Designing a minibinder for the quinol monooxygenase YgiN

The target is the quinol monooxygenase YgiN from Bosea sp. AK1. Its binding site is a largely helical surface where hydrophobic side chains lie among charged ones.

Target sequence: MPASLAERRYVVLVLFTVDPDQAEEFNELMTRSVDLVRSGPGNHCYDFNRDPADPNRFMLYEIFDDEAAWEVHHARPEIAELLRLIKPMQIGKPQRSVWSAPAAL

Starting binder, 75 residues: QRRPSSKLRILELLFRYVNTKDRRKEAEAAGDTEEAARLQREAGEIRERILREIASAPDPASESAAHVYSYLQGQ

The two are predicted to dock like this:
């Protein structure tokens, strides 16, 4: 039952390219962290995926209540630490895009 | 099956620490003082585990360890 603009979900898609020598550690850190993020407030989806055709490519699919919920998530100390740990494992910057979705999805 | 790295163990504990503190706040808001007290004790135990993991890490003075330590001091 939509009642306002606040019912649209904030969707984030992130694509990662990772140093081949560090791809397994990247995968382990992210896989373990994903389950913990899903239990947090305002999160509806936090799916971490690996490209079957390129084992050094990954995709994260995130859905939050709204941008404010995502900002709260992104500012959490455990997320900041995760991002600090994975940054040197990546080749270049991750490709991030934002989308909007109906709450009924 | 290899043991998780020190970095991963500390990160997982940090996730649990923050979650436990959030649950304590929820219990306080609900008036469940016994549960809030239990969760406060649990958070303290997790904090001590994080500190022990930092102290036993291959590089206890690392930027990562310093970041986590600084956060815990502000709590």
């Amino acid at each position: 039952m939509p009642a306002s603009l606040a019912e649209r979900r904030y969707v984030v898609l992130v694509l990662f390219t990772v140093d081949p020598d560090q791809a397994e550690e990247f995968n382990e850190l992210m896989t373990r962290s994903v389950d913990l993020v899903r239990s947090g407030p305002g999160n509806h989806c936090y799916d971490f995926n690996r490209d079957p055709a390129d084992p050094n490519r990954f995709m994260l699919y995130e859905i939050f209540d709204d941008e404010a919920a995502w900002e709260v998530h992104h500012a959490r100390p455990e997320i900041a630490e995760l991002l600090r740990l994975i940054k040197p494992m990546q080749i270049g910057k991750p490709q991030r895009s934002v989308w909007s979705a109906p709450a009924a999805l | 099956q290899r043991r998780p790295s020190s970095k991963l163990r500390i990160l997982e504990l940090l996730f649990r620490y923050v979650n436990t503190k959030d649950r304590r706040k929820e219990a306080e808001a609900a008036g469940d003082t016994e549960e809030a007290a239990r969760l406060q004790r649990e958070a303290g135990e997790i904090r001590e585990r994080i500190l022990r993991e930092i102290a036993s890490a291959p590089d206890p003075a690392s930027e990562s360890a310093a970041h986590v330590y600084s956060y815990l001091q502000g709590q």

The site includes the target's Leu29, Leu36, Val37, Ile79, Leu82 and Leu85, along with acidic Glu25, Glu78 and Glu81 and basic Arg32, Arg76 and Arg84. The binder meets it with its first and third helices. Every structure and effect on binding described here comes from computation, with no experimental measurement. Each round makes substitutions in the working design, the best binder so far, and is compared with it.

Q: What do K7D and L11M, in the binder's first helix, do?

A: They are predicted to destabilize the complex. Lys7 forms a salt bridge with target Glu25 and rests against Leu85, while Leu11 meets target Glu81 and Leu82. The variant has no reliable placement, so its contacts are unknown, but aspartate would bring a like charge toward Glu25.

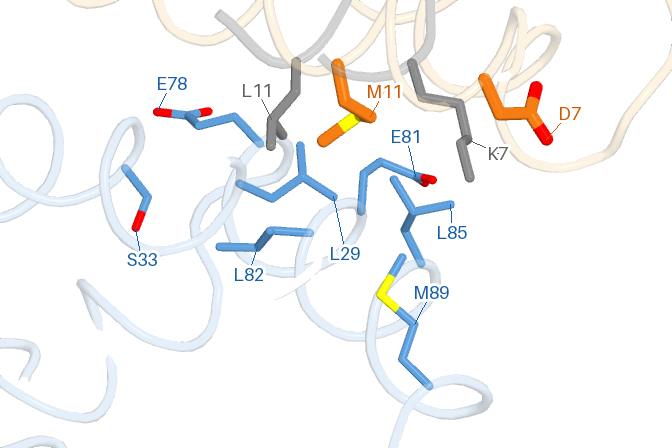
L11M and K7D near target Glu81, Leu82 and Leu85, with old side chains gray, new ones orange and target residues blue. Dashes in these pictures mark polar contacts in a single prediction; only those that persist from model to model count as bonds in the text.

Q: What about K7F, L11K and F15Y in the same helix?

A: This variant scores far below the working design. Phe15 normally lies against target Leu36, Val37, Glu78 and Ile79. No dependable binding geometry emerges; losing the Lys7 salt bridge and putting a charge beside target Leu82 are both plausible costs.

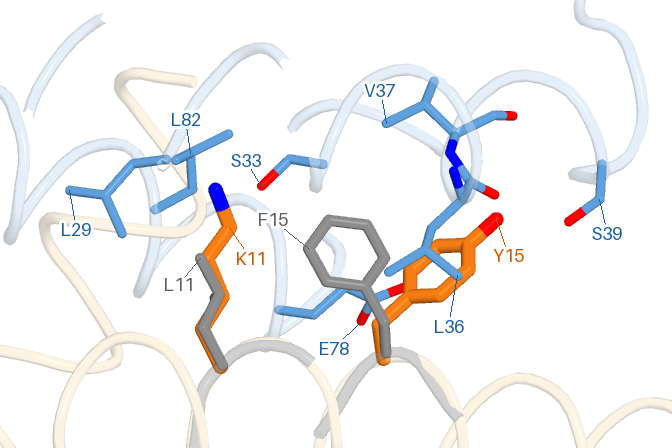
L11K and F15Y overlaid on the earlier pose, near target Leu36, Val37 and Leu82.

Q: How do E12L in the first helix and H67Q in the third fare?

A: The pair is predicted to stabilize the complex and enters the working design. Glu12 had a salt bridge with target Arg32; Leu12 instead lies against that arginine, whose long hydrocarbon stem can suit a nonpolar partner. Gln67 stays against target Arg84 but lacks the hydrogen bond His67 made. These polar bonds appear dispensable, though neither substitution can be credited alone.

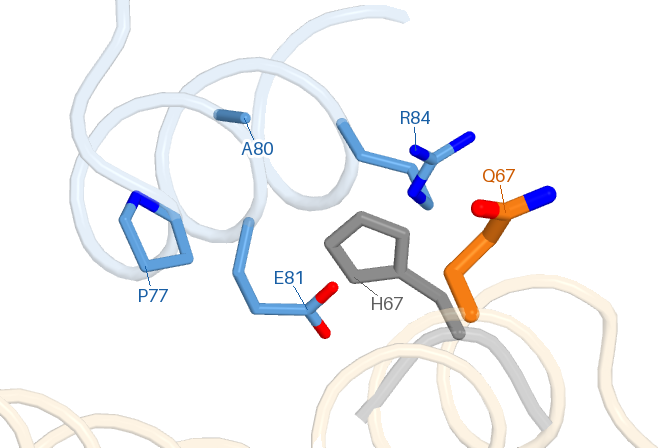
H67Q beside target Glu81 and Arg84.

Q: What follows from G44R, R49E and L51F in the second helix?

A: The result is a better predicted binder, and all three are kept. None of these positions holds a steady contact with the target before or after, so contacts do not explain the gain. Replacing glycine may firm up the helix.

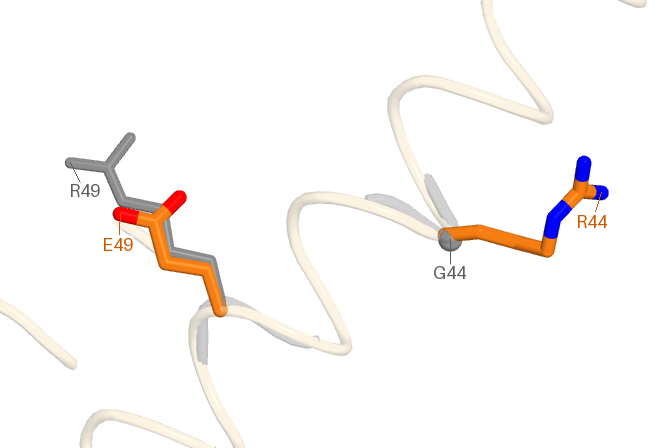
G44R and R49E, with no target residue close enough to draw.

Q: What happens with E63G and Q67E in the third helix?

A: They are computed to be strongly unfavorable. Glu63, initially paired with target Arg84, no longer makes a steady contact in the working design, whereas Gln67 touches that arginine. Glutamate at 67 might seem a natural partner for it, yet the variant cannot be placed with confidence. Glycine may loosen the helix.

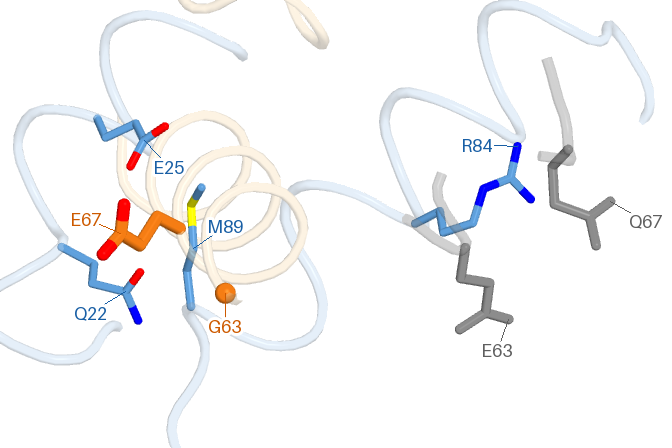
E63G and Q67E overlaid on the earlier pose, near target Arg84 and Met89.

Q: And R2M in the N-terminal loop, with L14I in the first helix?

A: Together they make a much poorer predicted binder. Arg2 only grazes target Glu28, while Leu14 sits against target Glu78 and Glu81. The new arrangement is uncertain. Isoleucine branches closer to the backbone than leucine and may fit less well.

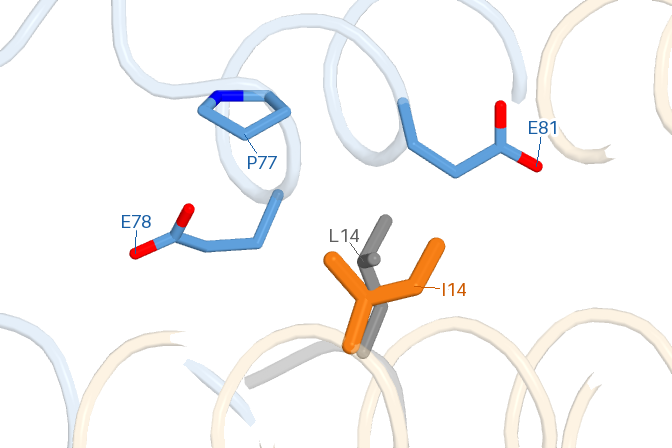
L14I overlaid on the earlier pose, near target Glu78 and Glu81.

Q: What is the effect of D22N in the first helix and Q67M in the third?

A: The prediction is a sharply destabilized complex. Neutral asparagine cannot reproduce the salt bridge from Asp22 to target Arg76, and methionine removes the amide beside target Arg84. Either could matter, and the model offers no trustworthy new contacts.

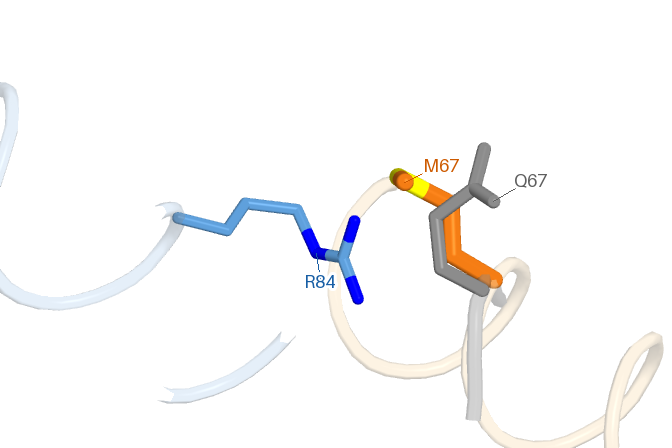
Q67M overlaid on the earlier pose, beside target Arg84.

Q: How do K7P and L11Y in the first helix combine with Q67E in the third?

A: The combination scores far below the working design, and its docking is unresolved. Proline removes the charge facing target Glu25 and can distort a helix. Tyrosine may crowd the space where Leu11 now meets target Glu81, Leu82 and Leu85. Gln67's contact with target Arg84 is also at stake.

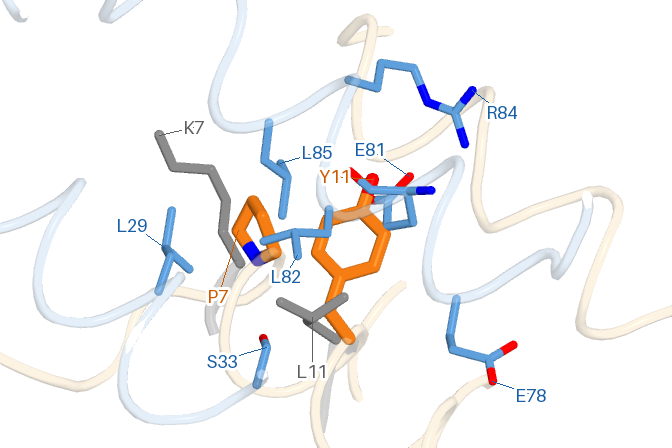
L11Y and K7P overlaid on the earlier pose, near target Glu81, Leu82 and Leu85.

Q: What comes of N19L and E26A in the first helix?

A: The pair is computed to be highly unfavorable, leaving no convincing bound position. Asn19 just brushes target Arg76 and Glu26 has no lasting contact, so the old contacts do little to explain the loss.

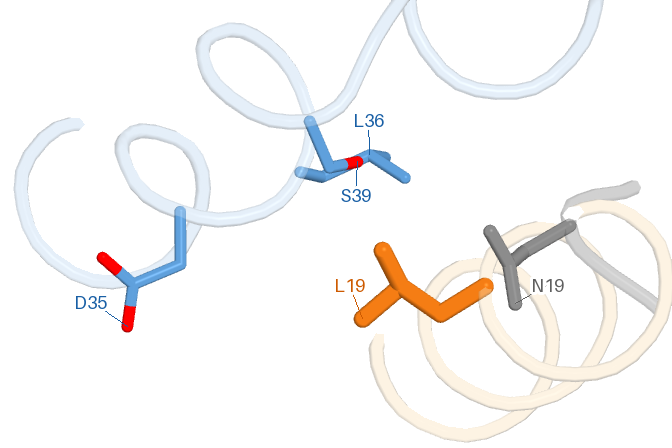
N19L near target Asp35, Leu36 and Ser39.

Q: What if the loop takes R2Y and the first helix takes L12A?

A: Predicted binding is much poorer, with no reliable model of the complex. Alanine is probably too short to cover target Arg32 as Leu12 does, although the loss of Arg2, lightly touching target Glu28, may contribute.

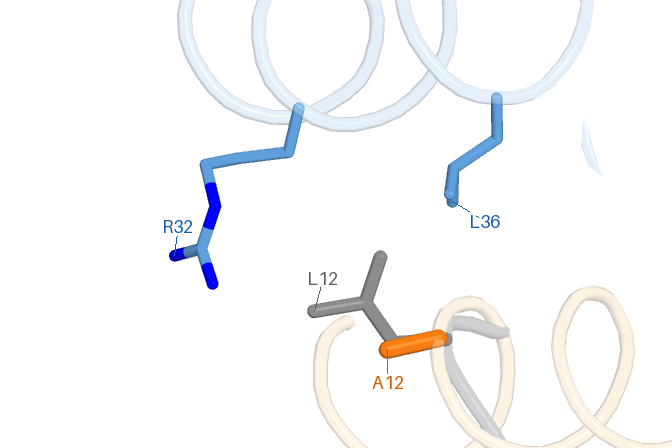
L12A overlaid on the earlier pose, near target Arg32 and Leu36.

Q: How does R2E in the loop fare with F15M and V18F in the first helix?

A: The variant scores below the working design. Glu2 loses the faint contact with target Glu28. Phe15 had been touching target Ser33, Leu36, Val37, Glu78 and Ile79; Met15 gives up Val37 and Ile79 and reaches Leu82. Phe18, like Val18, meets target Pro77 and Glu78.

Elsewhere, binder Ser64 switches its hydrogen bond from target Glu81 to Arg84, and binder Gln67 and Val68 lose their contacts with Arg84 and Glu81, respectively. New hydrogen bonds join binder Asn19 to the backbone of target Leu36, and binder Tyr71 to target Glu81. They apparently do not make up for the lost packing.

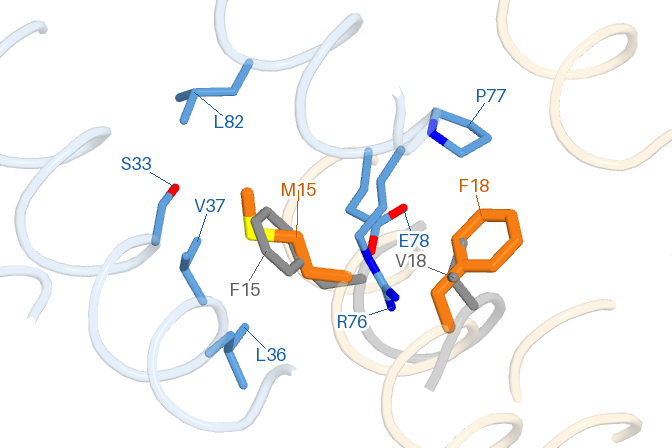
F15M and V18F near target Leu36, Val37, Pro77 and Glu78.

Q: What do K7M in the first helix and S64Y in the third bring?

A: They are predicted to destabilize the complex severely, and its geometry becomes doubtful. Methionine has roughly lysine's reach but no charge for target Glu25. Tyrosine may be too large where little Ser64 hydrogen-bonds to target Glu81.

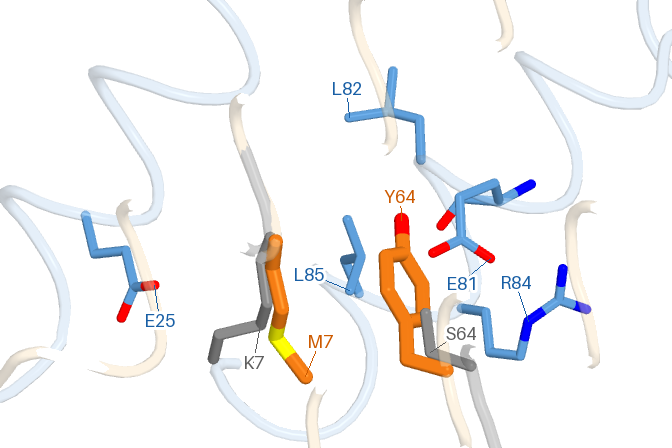
S64Y and K7M overlaid on the earlier pose, near target Glu25, Glu81 and Arg84.

Q: What about A61H in a loop and S70A in the third helix?

A: This pair scores above the working design and is carried forward. Neither position touches the target consistently in either version, so the reason is unclear. Alanine favors helices more than serine does, which might steady the helix bearing Gln67, Val68 and Tyr71.

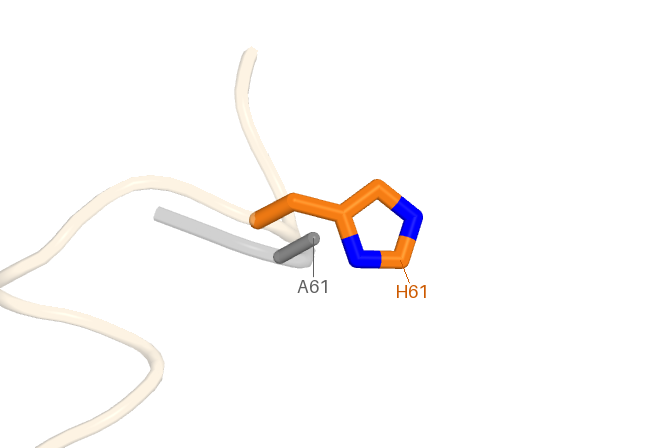
A61H, with no target residue close enough to draw.

Q: How do K7L and L11M in the first helix fare with V68A in the third?

A: They give a far poorer predicted binder that cannot be docked reliably. Leucine forfeits the salt bridge to target Glu25, methionine reshapes the side chain facing target Leu82 and Leu85, and alanine trims the one against target Glu81. Keeping hydrophobic character is apparently not enough.

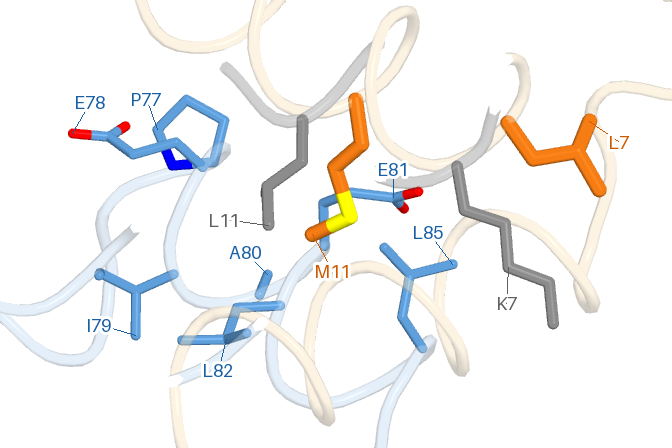
L11M and K7L overlaid on the earlier pose, near target Glu81, Leu82 and Leu85.

Q: What happens with F15E in the first helix and S64P in the third?

A: The computed effect is very unfavorable, and no clear binding mode remains. Glutamate would put a negative charge among target Leu36, Val37 and Ile79, close to acidic Glu78. Proline lacks the hydroxyl that Ser64 can offer target Glu81.

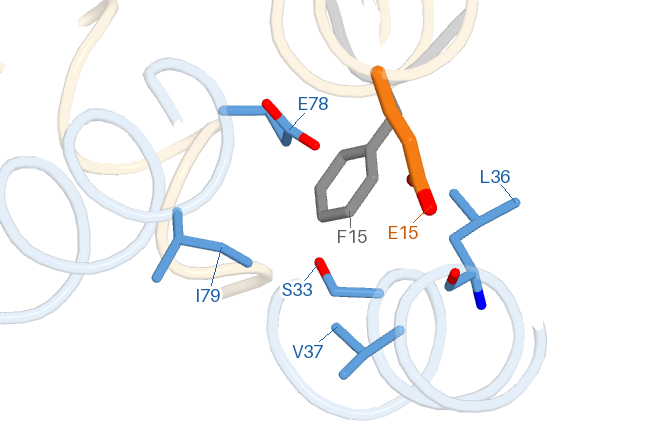
F15E overlaid on the earlier pose, near target Leu36, Val37, Glu78 and Ile79.

Q: And L11E, V18A and D22K along the first helix?

A: A large destabilization is predicted, with the binder's position left uncertain. Glu11 would face target Glu81 and Lys22 would face target Arg76, both likely repulsive pairings. Alanine also offers less surface than Val18 to target Pro77 and Glu78.

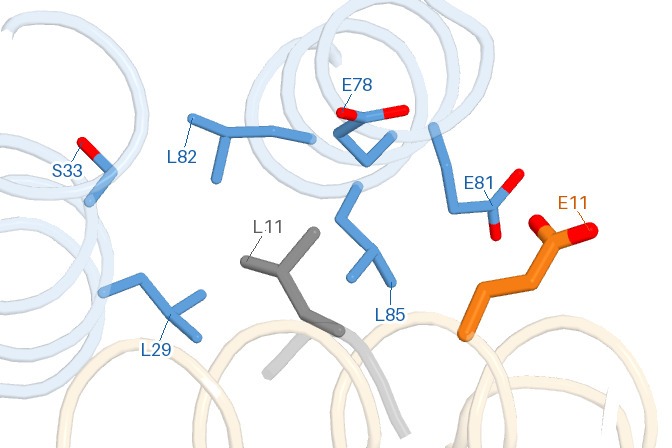
L11E near target Glu81, Leu82 and Leu85.

Q: What do F15Y and N19S in the first helix do?

A: The variant scores far below the working design. Tyr15 retains contact with target Ser33, Leu36, Glu78 and Ile79 but loses Val37, and Ser19 drops the slight touch on target Arg76. Tyrosine's hydroxyl may be poorly accommodated in this mostly nonpolar spot, though its effect is not isolated.

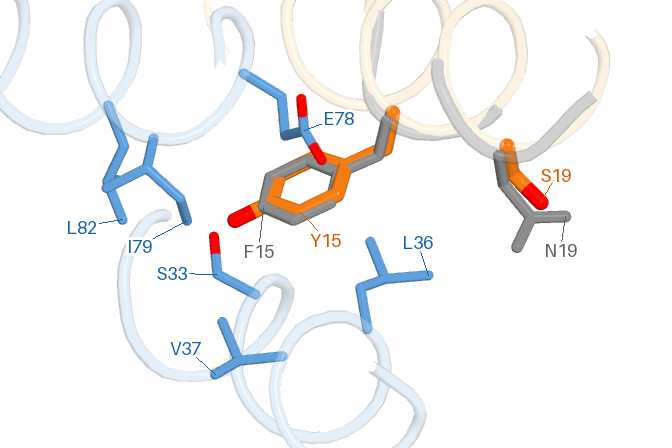
F15Y and N19S near target Leu36, Val37 and Ile79.

Q: What results from L14V, F15I and D22S in that helix?

A: A much poorer predicted binder results, with no credible placement. The smaller side chains at 14 and 15 may fall short of target Glu81 and Val37, respectively, while serine cannot keep the salt bridge to target Arg76.

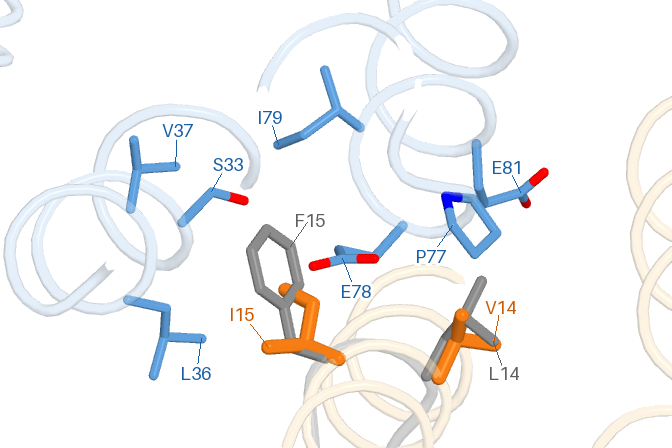
F15I and L14V overlaid on the earlier pose, near target Val37, Glu78 and Glu81.

Q: What about V18F, F51K and S64N, one in each helix?

A: They are computed to be strongly unfavorable. Phe18 still meets target Pro77 and Glu78, and position 51 remains without steady contact. Asn64 trades Ser64's hydrogen bond to target Glu81 for one to Arg84, which it also leans against. Binder Leu14 loses target Glu78, and binder Val68 loses target Glu81. Both V18F variants lose that Val68 contact, hinting that the larger ring shifts the binder, though each carries other substitutions.

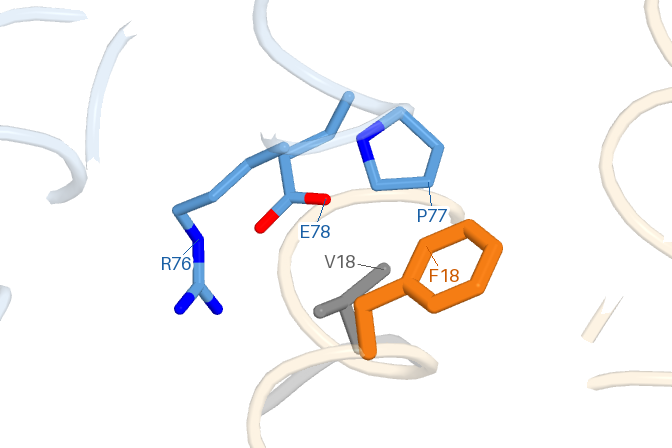
V18F near target Arg76, Pro77 and Glu78.

Q: Which design is best overall?

A: It carries E12L, G44R, R49E, L51F, A61H, H67Q and S70A. It scores far above the starting binder, and its interface is predicted with confidence.

Final sequence: QRRPSSKLRILLLLFRYVNTKDRRKEAEAAGDTEEAARLQREAREIREEIFREIASAPDPHSESAAQVYAYLQGQ

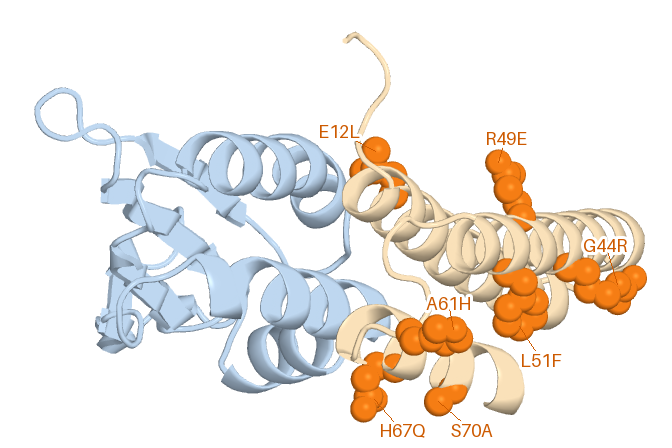
The final complex, with the target pale blue, the binder pale orange and side chains that differ from the start as orange spheres.

Q: What does this target want from a binder?

A: The predictions favor a hydrophobic face on the first helix: Phe15 against target Leu36, Val37 and Ile79, Leu11 against target Leu82 and Leu85, and Leu8 against target Leu29. Leu12, Leu14 and Val18 extend it over target Arg32, Glu78, Glu81 and Pro77. Complementary charges flank this face, with Lys7 paired to target Glu25 and Asp22 to target Arg76. On the third helix, the favored arrangement has small, polar Ser64 and nonpolar Val68 at target Glu81, neutral Gln67 at target Arg84, and Tyr71 at target Pro77.

The predictions disfavor variants that remove those flanking charges, put a charge at 11 or 15, resize the hydrophobic side chains, or introduce proline at 7 or 64. Substitutions away from the interface can raise or lower predicted binding. Because every round combines substitutions, these preferences for individual positions remain inferences.